The target was a DUF5071 domain-containing protein from Anoxybacillus. Its site spanned helices and loops, mixing tryptophans with charged and polar side chains.

Target sequence: MELSEVKRLMKNLSWNMPQEVQLSAIRELTTIDDEYTPLLIQDTEKHCWENAVKVLNKIGYPRNRLAIPCLIELMQDMNWPGVPTAIEILKSIDKSVIVPHIEASLIKAAEDDDRMWIGGIQRLIDILQISESDFHDKEVYKLLKLSDW

Starting minibinder, 85 residues: QKLESKILKTKSGFTILVVIDPDDLDTIIVTITNDKTKNVVEVKVPDGEVKTVTVDGKTFVIDLDLGIQKVDDRYEIFVKIIILP

The two are predicted to dock like this:
Amino acid sequence: MELSEVKRLMKNLSWNMPQEVQLSAIRELTTIDDEYTPLLIQDTEKHCWENAVKVLNKIGYPRNRLAIPCLIELMQDMNWPGVPTAIEILKSIDKSVIVPHIEASLIKAAEDDDRMWIGGIQRLIDILQISESDFHDKEVYKLLKLSDW
Amino acid sequence: QKLESKILKTKSGFTILVVIDPDDLDTIIVTITNDKTKNVVEVKVPDGEVKTVTVDGKTFVIDLDLGIQKVDDRYEIFVKIIILP
């Protein structure tokens, strides 16, 4: 599927569209190339994210691997659309795959002084049962102390 | 049939209850309790409004982002709550 068609279908993920249009877009977008999977979140708006994460869940791992950072970015606000399903996707992937992405996200969140995101990541790792011993860099684990939540 | 609610807890020991106003489905009611002192503040936040609330020296900004949305067959609350330093 060409990128222009992918972008057209992504607009149909919006809650503002009729339900039949949303469901059709979800089904069609499951066939996209793996390289386009991050665009489902990066190139859409919040009204699309519930359905975008449903697409990523239907695609499944390992095809959705390039979108793992985008799923962790949704932890910036645990009340954002798609967060529960994003957590389900991340729970279904082996910890050894997820932990490097968590470490990268914590470093970026600390650099940006994004304390809400650090708090969301703390809640994520609690749900995923990831502990300090699972971290490759224990100094990165210490960044969780900066959380507001 | 049932109105959506959310319970959020902060590291500093505050509990935040968010419910849809049963008398106005475009308004949320936010109740912030300091779990130690039991001091409580309640505020109504209509769609499109931002409210600032202080409880025992801690300031919260309640910013309706997406607000109340119909998701499938139910209403969900999408609100952003910012804790000021």

The site included the target's aromatic W15, W80 and W149, basic K46, and acidic E50, D114 and D148. All structures and binding changes described here were predicted by computation rather than observed. The starting binder could not be placed on the target with confidence.

The first design swapped binder residues D to E at position 65, G to M at 67, I to Y at 68 and Q to R at 69, and computed binding went up. A defined complex emerged, with these strand 6 residues at the interface. E65 and R69 formed salt bridges with target K46 and E50, respectively, and R69 also lay against target W15. M67 supplied a flexible, nonpolar side chain against target K46 and H47, while Y68 only grazed the surface. All four swaps were kept, their separate contributions unknown.

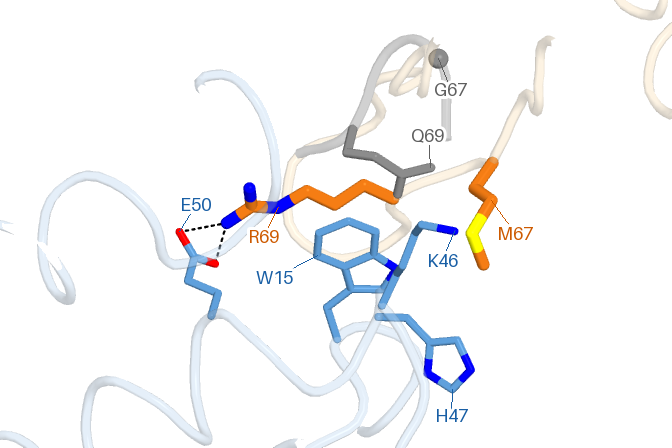
Q to R at 69 and G to M at 67 (old gray, new orange), with target W15, K46, H47 and E50 (blue). Here and below, any dashes link polar atoms that lie close in one sampled model; the discussion ignores those that don't recur across predictions.

Swapping E to D at position 65 and K to S at 80 lowered computed binding. K80, on strand 7, had paired with target D114 and rested on M116, and the new binder had no reliable placement. Serine lacks lysine's reach and charge, a plausible cause, though the swaps were not separated.

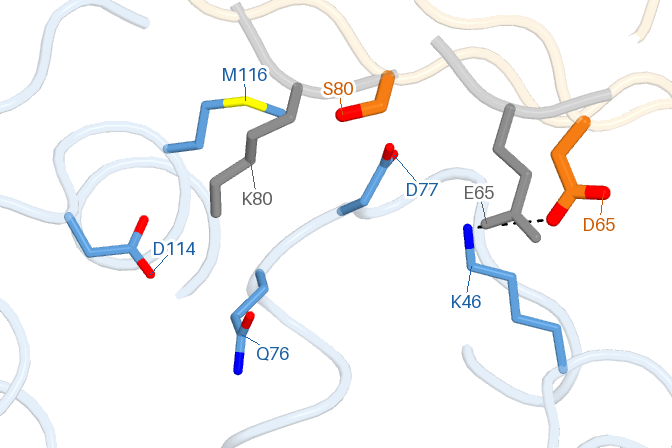
K to S at 80 and E to D at 65, with target K46, D114 and M116.

R to N at position 69 with K to I at 80 was strongly disfavored by the calculation. Neither neutral replacement could preserve the salt bridges to target E50 and D114, and docking became uncertain.

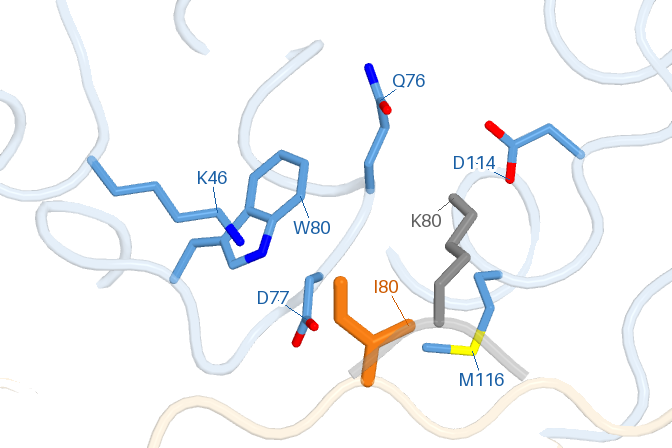
K to I at 80, with target D114 and M116.

The next design swapped K to R at positions 6 and 80, M to G at 67 and I to L at 83. Computed binding fell sharply, and no clear complex formed. Three swaps were conservative, whereas glycine removed the side chain covering target K46 and H47, making it a natural but unproven suspect.

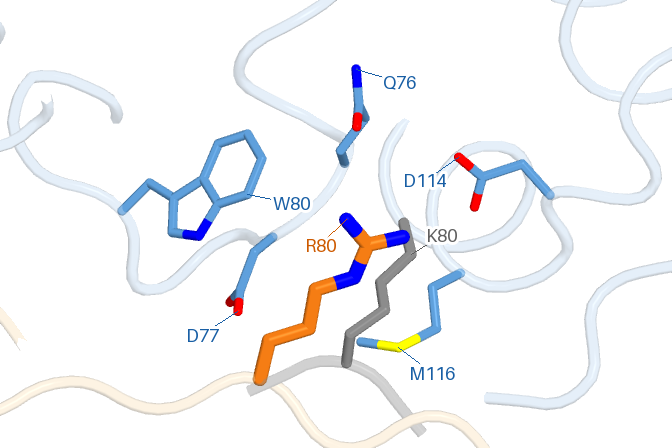
K to R at 80, with target D114 and M116.

With E to P at position 65 and K to I at 80, computed binding dropped steeply. The charged partners of target K46 and D114 were gone, as was any dependable placement. Proline, lacking a backbone NH, may also have disturbed strand 6.

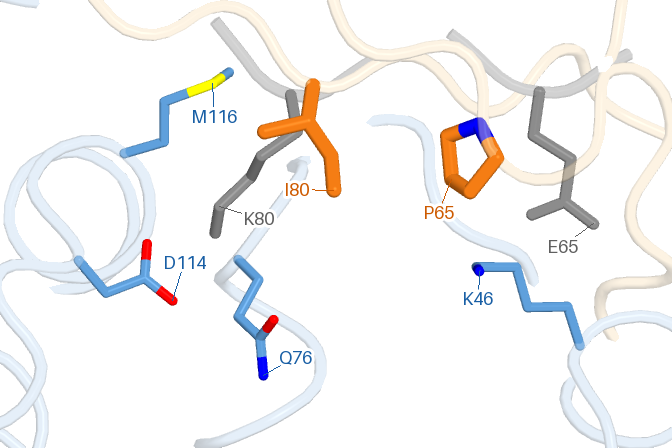
K to I at 80 and E to P at 65, overlaid on the earlier pose with target K46 and D114.

Combining K to V at position 9, R to E at 69, F to D at 78 and V to R at 79 was heavily disfavored. F78 had nestled against target K46, W80 and P81, a largely nonpolar contact ill suited to aspartate. Glutamate at 69 might also have repelled target E50, though the complex was too uncertain to show this.

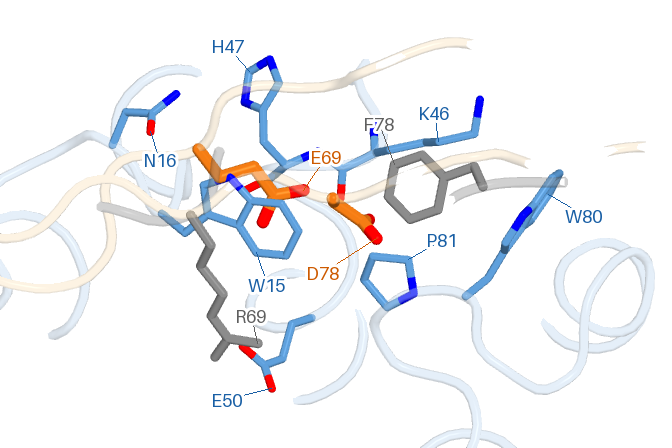
F to D at 78 and R to E at 69, overlaid on the earlier pose with target E50, W80 and P81.

Swapping K to H at position 11, R to K at 69, K to T at 70 and F to W at 78 sent computed binding far down. The binder found no settled position. K11 had hydrogen-bonded to the backbone of target S147, perhaps beyond histidine's reach, and tryptophan may have been too bulky for the space F78 filled.

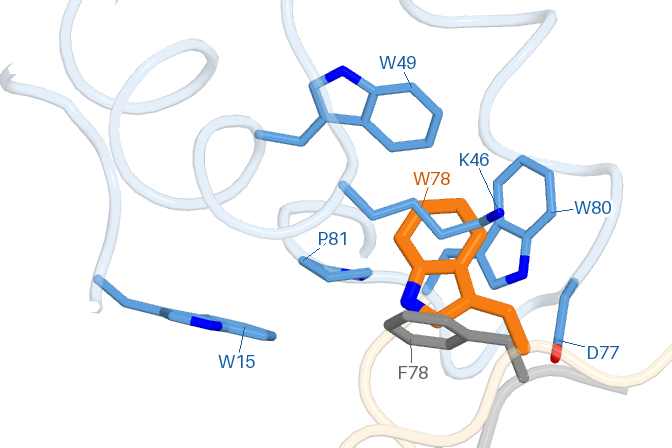
F to W at 78, overlaid on the earlier pose with target K46, W80 and P81.

R to P at position 69 with F to K at 78 was also strongly disfavored, leaving the docking unresolved. Proline probably strained the strand, while lysine replaced an aromatic contact with a positive charge near target K46.

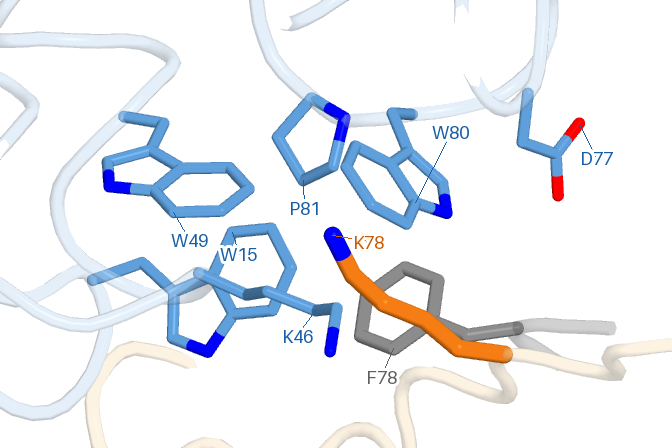
F to K at 78, overlaid on the earlier pose with target K46, W80 and P81.

Applied to the first design, E to D at position 4 and V to N at 71 raised computed binding greatly. V71, in a loop, had merely brushed target W15 and Q22, but the asparagine amide hydrogen-bonded to the backbone of target W15 and M17. The backbones of binder Y68 and K70 gained bonds to target N16, and binder K80 gained one to target Q76. Position 4 made no lasting contact either way, so N71 seemed the likelier contributor. This became the best design so far.

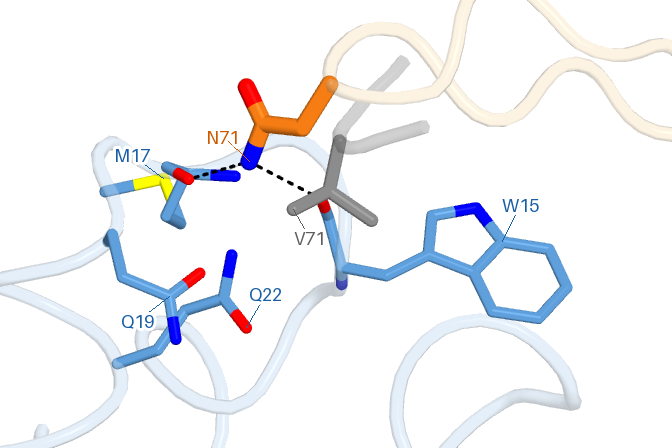
V to N at 71, with target W15, M17 and Q22.

R to V at position 69 and N to V at 71 brought computed binding far down, with no trustworthy placement. Valine offered no polar group to target E50 or the backbone of target W15 and M17. Because the first design had docked with V71, position 69 probably shared the blame.

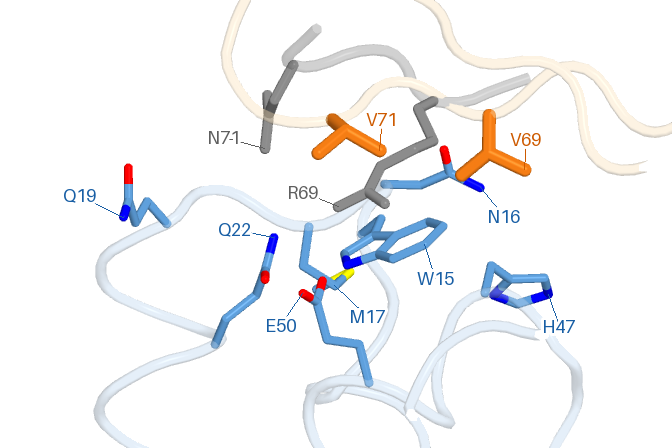
R to V at 69 and N to V at 71, with target W15, M17 and E50.

A design with K to H at position 11, R to L at 69, F to S at 78 and I to A at 83 was heavily disfavored and could not be docked reliably. Serine and alanine presumably left gaps where F78 had met target W80 and P81, and I83 had met target D148 and W149.

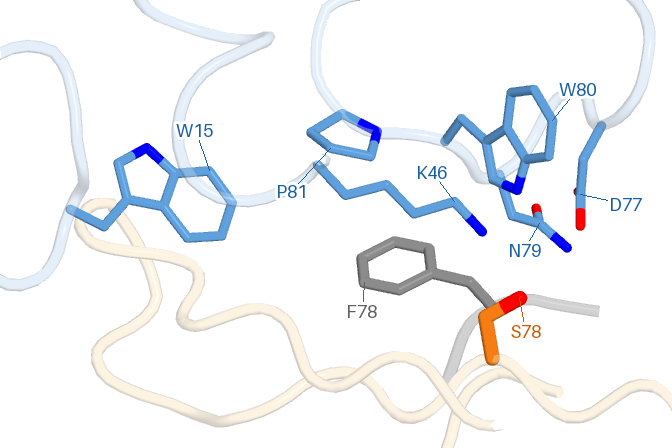
F to S at 78, with target K46, W80 and P81.

After K to F at position 11 and N to E at 71, computed binding plunged and the complex became ill defined. Both old side chains had hydrogen-bonded to target backbone, K11 at S147 and N71 at W15 and M17. Neither replacement normally donates such bonds, which may explain the loss.

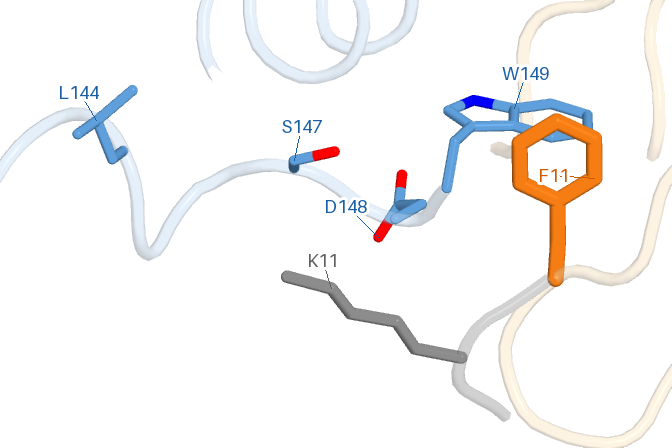
K to F at 11, overlaid on the earlier pose with target S147, D148 and W149.

K to Y at position 6 with R to N at 69 was favored by the calculation. Like their predecessors, Y6 lay against target N79 and N69 against target W15, but the salt bridge to target E50 vanished. Binder D4 and N71 gained hydrogen bonds to target N79 and Q22, respectively, while those to target N16 and W15 were lost, and binder D72 approached the like-charged target E50. This mixed exchange did not readily explain the gain, but it showed that arginine was dispensable here. Both swaps were carried forward.

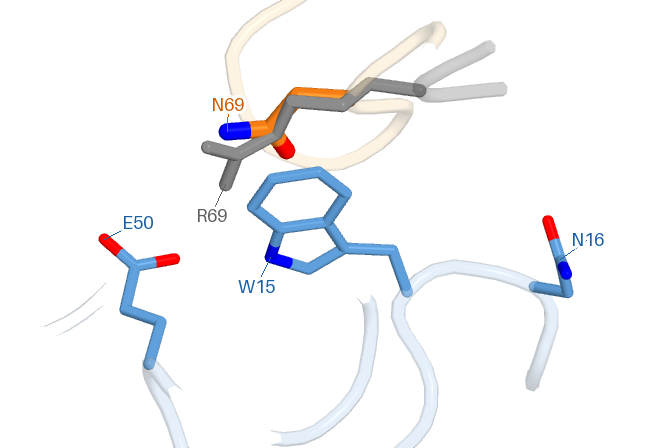
R to N at 69, with target W15, N16 and E50.

Swapping S to N at position 12 and D to E at 72 left computed binding about level, and neither was kept. Position 12 remained without steady contact, and E72 no longer sat near target E50, suggesting that the repulsion had cost little.

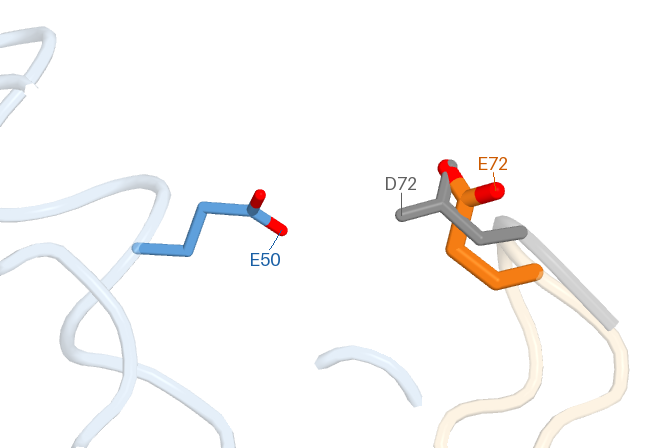
D to E at 72, with target E50.

T to K at position 10 with E to Y at 76 was strongly disfavored. K10, on strand 1, gained a salt bridge to target D148, and Y76 settled against target W15 and P81. However, position 10 left target W149, binder K11 lost target S147, and binder D4 lost its bond to target N79. These losses apparently outweighed the new contacts.

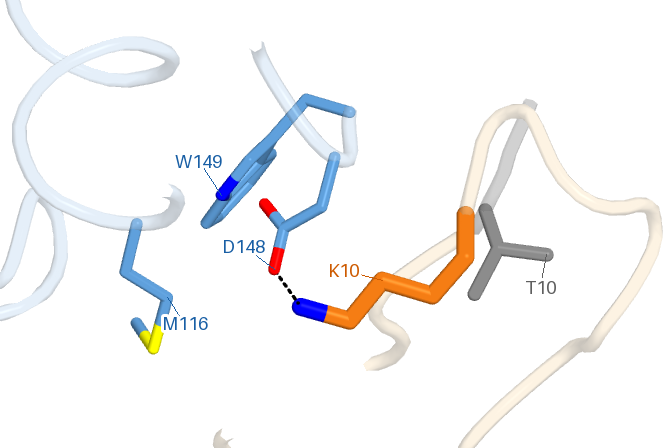
T to K at 10, with target D148 and W149.

With N to R at position 71 and K to A at 80, computed binding went far down, and no convincing complex remained. Alanine could not pair with target D114, and arginine may have been too long to reproduce N71's bond to target Q22.

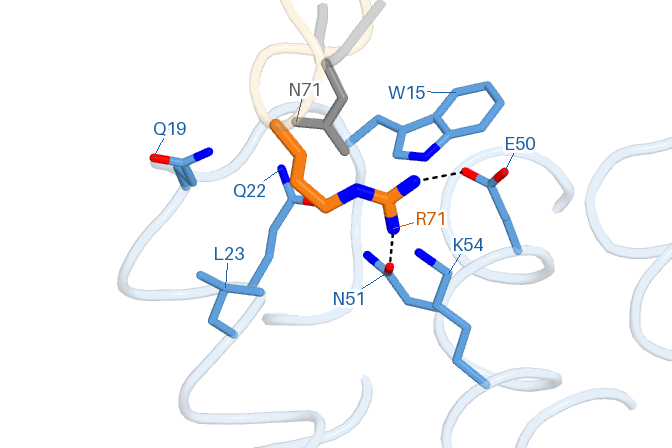
N to R at 71, with target W15, Q22 and E50.

The next design swapped Y to N at position 6, T to Y at 10, K to M at 11 and I to M at 16, and computed binding fell sharply. The binder shifted: positions 8, 10 and 16 came off target W149, and position 6 off target N79. M11 only skimmed target W149, without lysine's hydrogen bonds. The loosening of this whole edge likely caused the decline.

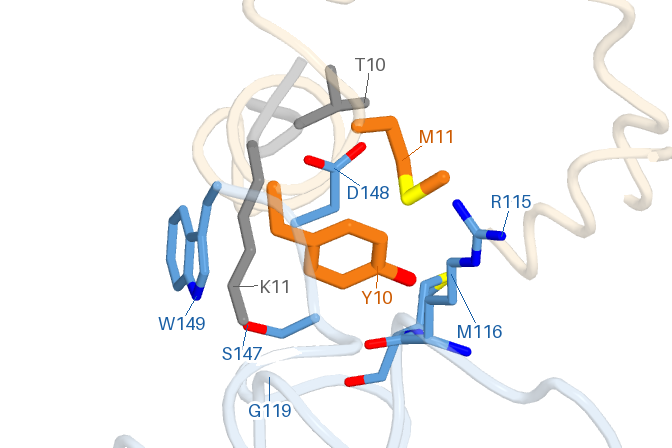
K to M at 11 and T to Y at 10, with the old binder overlaid on the new pose beside target S147, D148 and W149.

V to I at position 43 with E to Y at 76 left computed binding essentially unchanged, and neither was kept. Position 43 stayed off the interface, while Y76 leaned on target W15. Tolerance of tyrosine here suggested that K10 had caused the earlier drop.

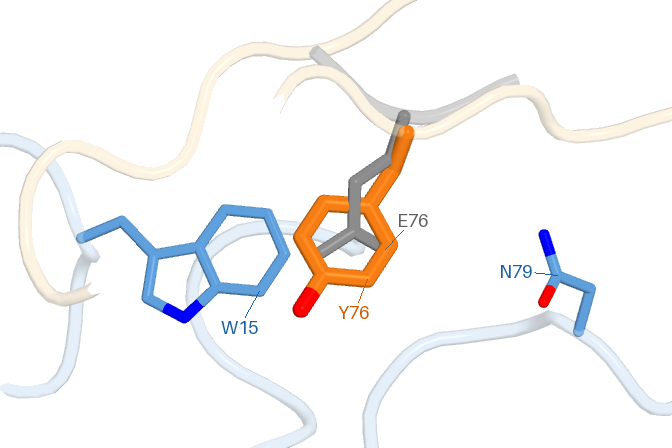
E to Y at 76, with target W15 and N79.

Swapping E to D at position 65, K to G at 70, F to Q at 78 and V to I at 79 was strongly disfavored. D65 and I79 kept their bonds to target K46 and D77, and position 70 remained marginal. Q78 still met target W80 and P81 but lost K46 and N79, so the missing ring was a likely cause.

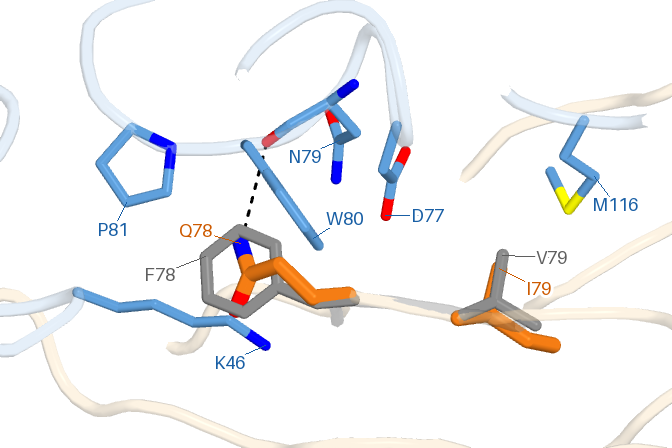
F to Q at 78 and V to I at 79, with target K46, D77, N79, W80 and P81.

The best design overall was the one that introduced Y6 and N69, retaining D4, E65, M67, Y68 and N71. Its computed binding was far above the start's, with a confidently predicted interface.

Final sequence: QKLDSYILKTKSGFTILVVIDPDDLDTIIVTITNDKTKNVVEVKVPDGEVKTVTVDGKTFVIDLELMYNKNDDRYEIFVKIIILP

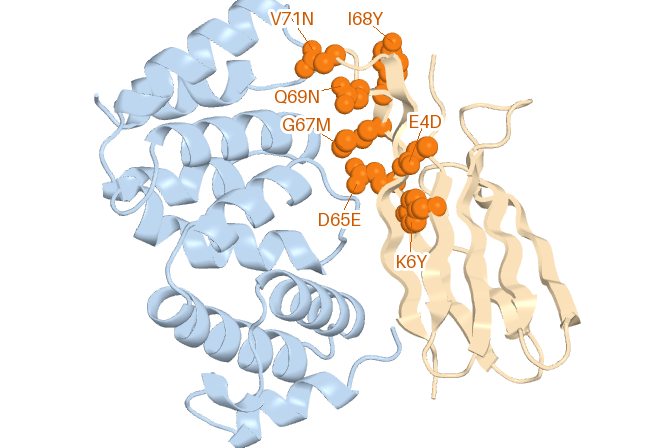
The final complex, with the target pale blue, the binder pale orange and side chains that differ from the start as orange spheres.

The predictions favored a binder centered on strands 6 and 7: phenylalanine at 78 against target W80 and P81, lysine at 80 for target D114, and an acid at 65 with methionine at 67 for target K46. They also favored binder L8, T10, I16, I81 and I83 around target W149, lysine at 11 reaching target S147, and binder D4 and Y6 beside target N79. Small amides at 69 and 71 suited target W15 and Q22. The swaps to avoid, though seen only in combination, were prolines in strand 6, lysine at 10, and replacements of K11, N71, F78 or K80.